Client: The target is thermosensitive gluconokinase from Escherichia coli.

Target sequence: MAGESFILMGVSGSGKTLIGSKVAALLSAKFIDGDDLHPAKNIDKMSQGIPLSDEDRLPWLERLNDASYSLYKKNETGFIVCSSLKKQYRDILRKGSPHVHFLWLDGDYETILARMQRRAGHFMPVALLKSQFEALERPQADEQDIVRIDINHDIANVTEQCRQAVLAIRQNRICAKEGSASDQRCE

Starting minibinder: QLSDEEEERRVRAYFRRAVDYYYRNRGYRGRRRRRRLRRRLRRRFGVDLFDLYDMYDNFMAALARRR

Consultant: All the structures and outcomes here are computed predictions, untested by experiment.

Client: Is a candidate with R44K and M55W something I'd regret ordering, binding-wise?

Consultant: Probably; predicted binding gets far worse. Binder M55, on helix 3, nestles among target S12, M116, M124, L128 and Q132, while R44, on helix 2, only grazes the target. The variant has no reliable placement. Tryptophan may be too bulky for methionine's niche, but the two swaps can't be judged separately.

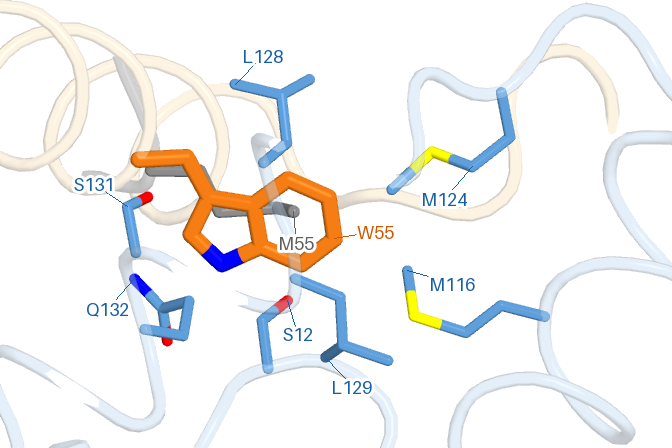
M55W beside target M116, M124, L128 and Q132, with the old side chain gray, the new one orange and target residues blue. Dashes in these pictures mark polar contacts in a single prediction; the text follows the consensus of the predictions, so the two can differ.

Client: Does Y14F reduce the binder's affinity for the target?

Consultant: No, it raises predicted affinity, and this candidate becomes the baseline. Either ring, on helix 1, lies against target F123, M124, P125 and L128. That patch is nonpolar, so shedding the hydroxyl plausibly suits it, even though binder R38 loses its salt bridge to target D36.

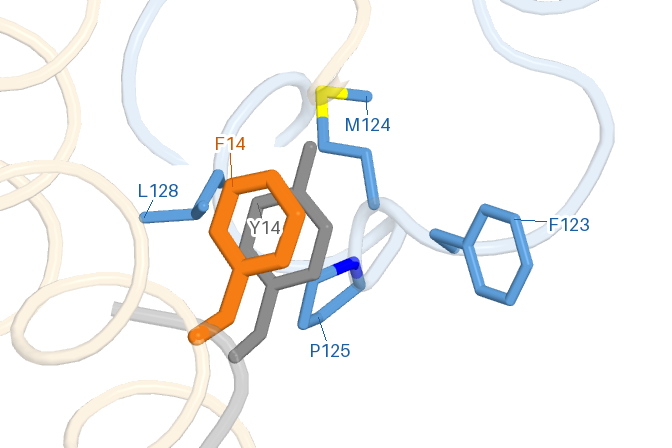
Y14F with target F123, M124, P125 and L128.

Client: In the computational model, does N58T tighten or loosen the complex?

Consultant: It tightens the modelled complex, so T58 joins F14 in the baseline. On helix 3, asparagine rests against target S131 and A135. Threonine keeps those contacts and adds hydrogen bonds to target S131 and Q132, which probably explains the gain.

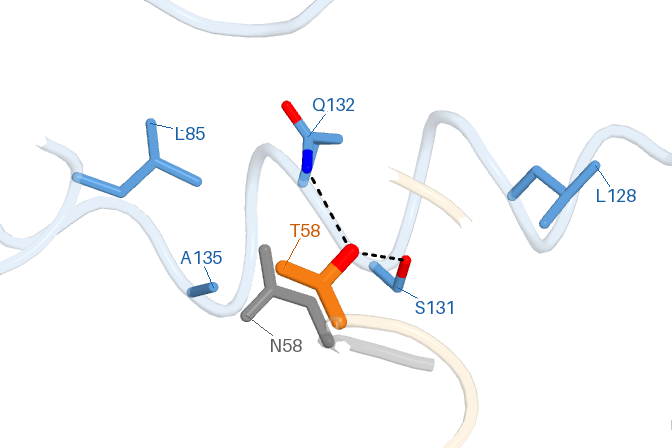
N58T with target S131, Q132 and A135.

Client: Is the F14E candidate a poorer binder than the baseline?

Consultant: Yes, a far poorer one, by prediction. The ring covers target M124, P125 and L128, whereas with glutamate the binder finds no dependable position. Burying a charge against those nonpolar side chains is likely costly.

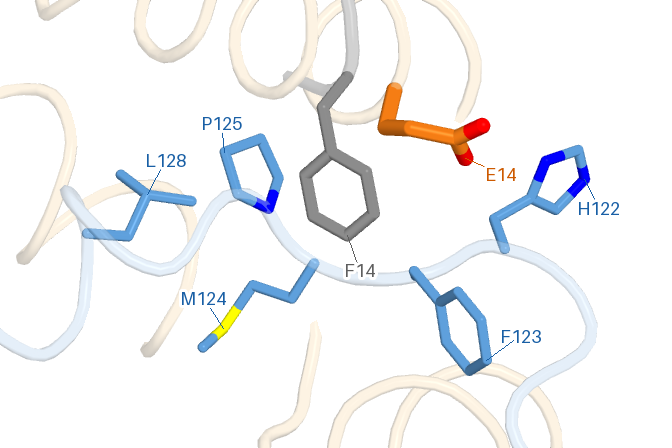
F14E laid onto the earlier design's pose, near target M124, P125 and L128.

Client: Say whether D51M with M55K hurts or helps binding.

Consultant: It hurts predicted binding badly. On helix 3, binder D51 touches target S12, and M55 fills the niche lined by target M116, M124 and L128. No trustworthy complex emerges after the swaps. I suspect lysine's charge in that greasy site, though D51M may contribute.

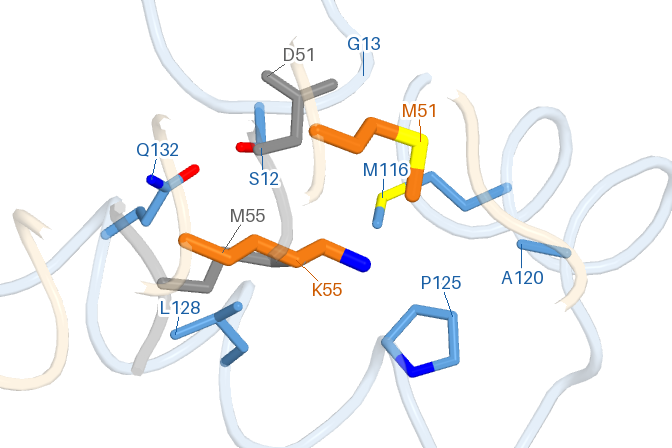
M55K and D51M with target S12, G13, M116 and L128.

Client: State how F59E alters the interaction with the target.

Consultant: The predicted interaction is greatly diminished. Binder F59, on helix 3, leans on target A127. Glutamate shifts to target L128 and adds a hydrogen bond to S131, while binder E7 and V11 lose touch with target A127 and P125, respectively. The new contacts apparently can't replace a ring that may help seat helix 1.

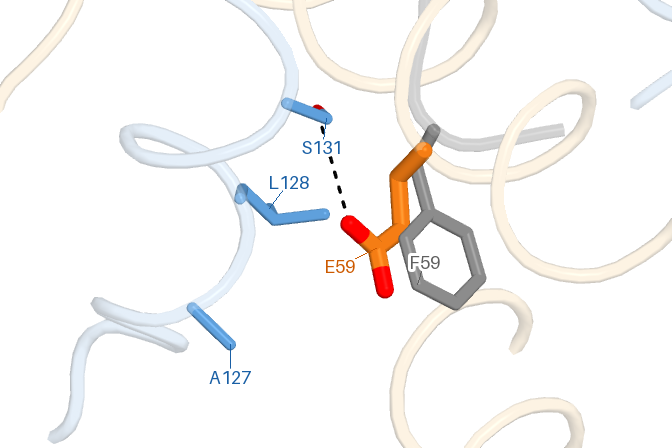
F59E with target A127, L128 and S131.

Client: Would I regret ordering D57A?

Consultant: Probably; predicted binding gets worse. Binder D57, on helix 3, forms a salt bridge with target R57, hydrogen-bonds to the backbone of target L52, and touches that residue and neighbouring P51. Alanine keeps only the P51 contact, suggesting that the carboxylate helps hold this loop.

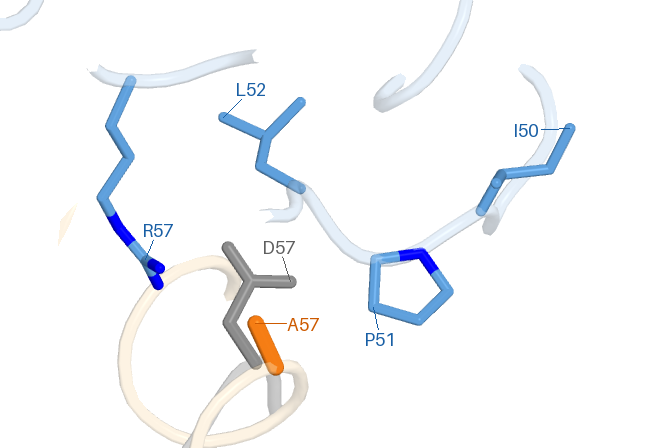
D57A with target P51, L52 and R57.

Client: Does F14I with D54N reduce affinity?

Consultant: Yes, it sharply reduces predicted affinity. Isoleucine reaches only target P125, giving up M124 and L128. On helix 3, binder D54 loses side-chain hydrogen bonds to target S83 and Q132 when it becomes asparagine, leaving just its backbone bond to Q132. Either loss could be responsible.

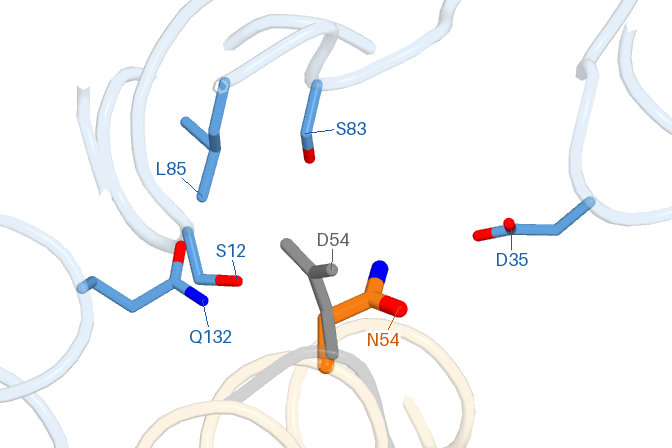
D54N with target S83, L85 and Q132.

Client: Does V47K tighten or loosen the modelled complex?

Consultant: It loosens it greatly in the model. Binder V47 sits in the loop before helix 3, against target M124. With lysine, the binder's placement becomes uncertain, perhaps because a long, charged side chain fits poorly in a nonpolar spot.

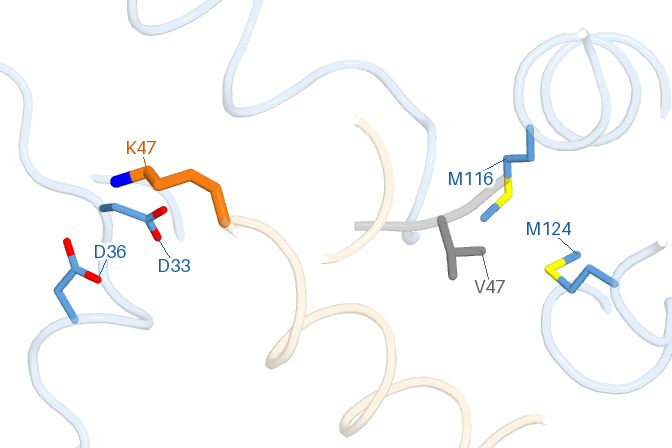
V47K laid onto the earlier design's pose, near target D33, D36, M116 and M124.

Client: Is the candidate with R38M and D57A a poorer binder than the baseline?

Consultant: Yes, it is predicted to be poorer. Binder R38, on helix 2, only brushes target D33 and D36, and methionine makes no lasting contact. A57 again gives up the bonds to target L52 and R57. D57A is a setback by itself, and R38M doesn't rescue it.

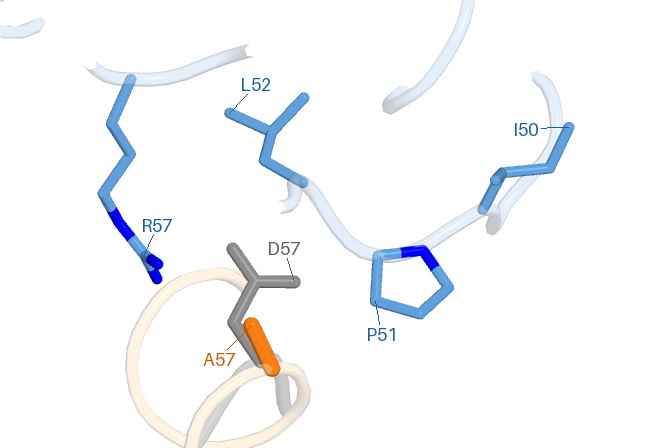
D57A with target I50, P51, L52 and R57.

Client: Say whether F14D hurts or helps binding.

Consultant: It hurts severely in the prediction. The ring that spans target M124, P125 and L128 is gone, and no convincing arrangement remains. As with glutamate, an acid seems ill-suited to this hydrophobic patch.

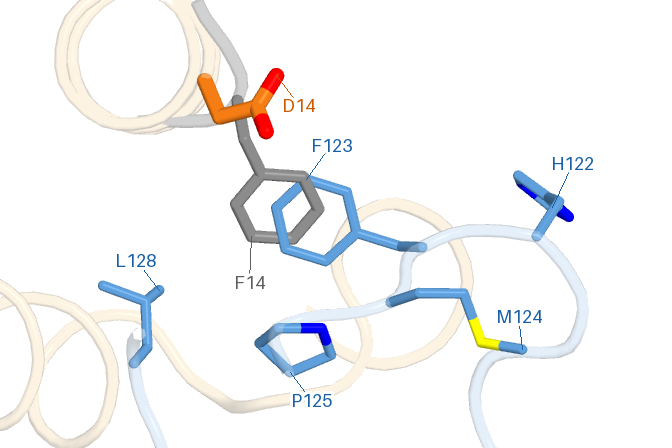
F14D with target M124, P125 and L128.

Client: State how Y56F with M60I alters the interaction.

Consultant: The computed interaction is diminished. On helix 3, binder Y56 touches target G49, and M60 touches target P51. Afterwards F56 moves to P51, and I60 has no consistent partner. The missing hydroxyl or isoleucine's shorter reach could matter, but this pair doesn't tell us which.

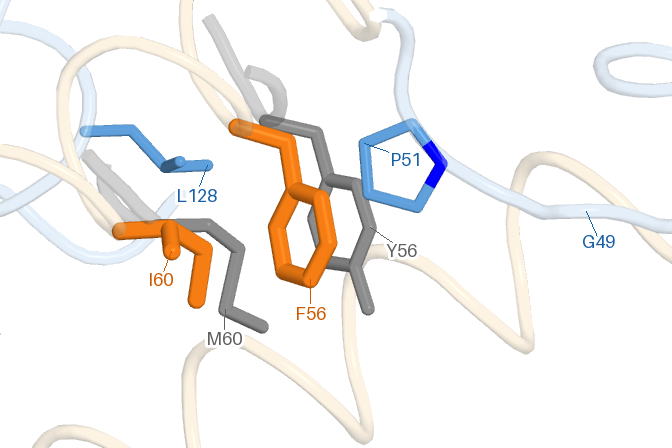
Y56F and M60I with target G49, P51 and L128.

Client: Is V11T with F59L something I'd regret ordering?

Consultant: Probably; expected binding gets far worse. Binder V11, on helix 1, contacts target P125 and L128, while the more polar threonine keeps only L128. Binder L59 still touches target A127 and adds packing against L128 and S131. These contacts don't explain so large a drop.

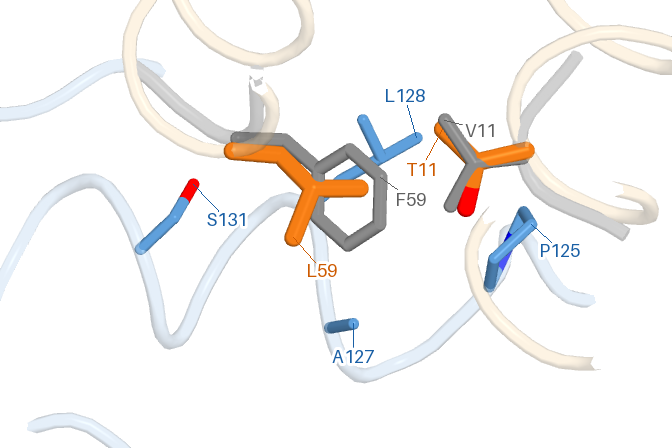
F59L and V11T with target P125, A127, L128 and S131.

Client: Does G46Q with F50W reduce affinity?

Consultant: Yes, predicted affinity falls steeply. Binder loop position 46 only skims the target either way. On helix 3, F50 touches target D35, and tryptophan adds I43 and M46, so lost packing there isn't the explanation. The loop may need glycine's flexibility, or the larger ring may cause strain.

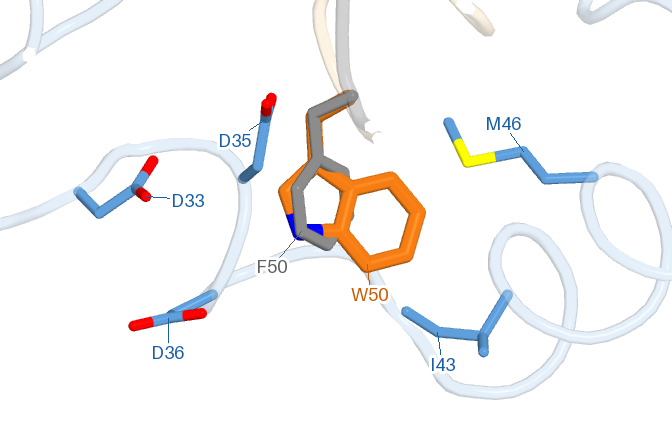
F50W with target D35, I43 and M46.

Client: In the model, does R44E with D51E tighten or loosen the complex?

Consultant: It tightens the modelled complex, and both swaps enter the baseline. Binder position 44 keeps its backbone hydrogen bonds with target G121 and H122. E51 still touches target S12 and gains hydrogen bonds to it and to the G13 backbone, while binder V47 picks up target M116. Glutamate's extra reach at 51 may help, but neither swap can take sole credit.

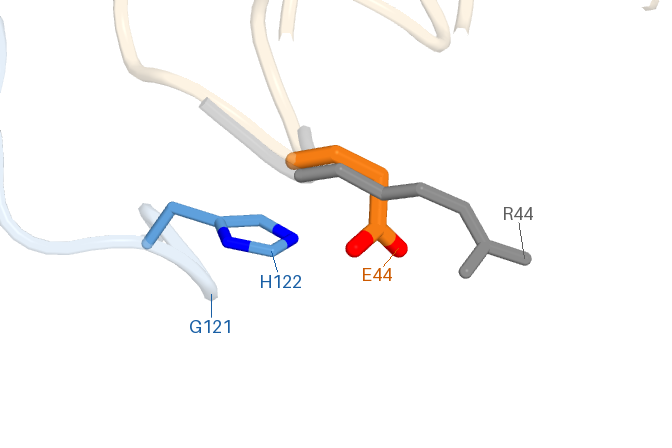
R44E with target G121 and H122.

Client: Which design comes out best overall?

Consultant: The one carrying Y14F, R44E, D51E and N58T, which is predicted to bind far better than the start.

Its sequence: QLSDEEEERRVRAFFRRAVDYYYRNRGYRGRRRRRRLRRRLRREFGVDLFELYDMYDTFMAALARRR

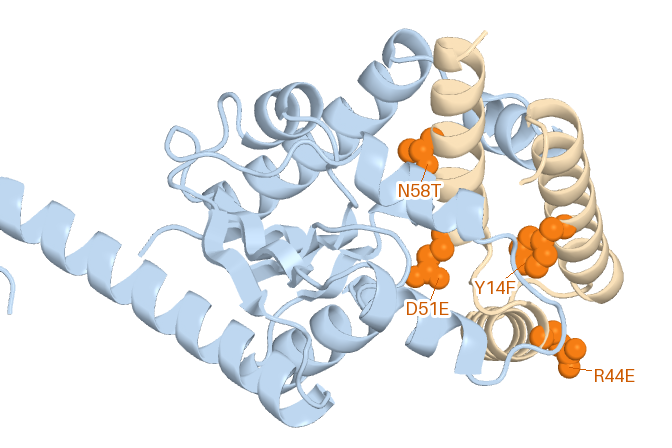
The whole final complex, with the target pale blue, the binder pale orange and the side chains that differ from the start as orange spheres.

Client: What does this target want from a binder?

Consultant: The predictions favor nonpolar side chains against target M116 and the stretch from F123 to L128. That means phenylalanine at binder positions 14 and 59, valine at 47 and, judging from paired swaps only, methionine at 55 and valine at 11.

Around that core, they favor well-placed polar groups: binder T58 for target S131 and Q132, and binder D57 for target R57 and the L52 backbone. Glutamates at binder 44 and 51 are favored as a pair. Keeping binder G46, F50, D54, Y56 and M60 looks prudent, though none is changed alone.

Above all, the predictions argue against putting charge into the nonpolar core. They also caution against trusting extra contacts, since a bigger ring or a new hydrogen bond can accompany much weaker predicted binding.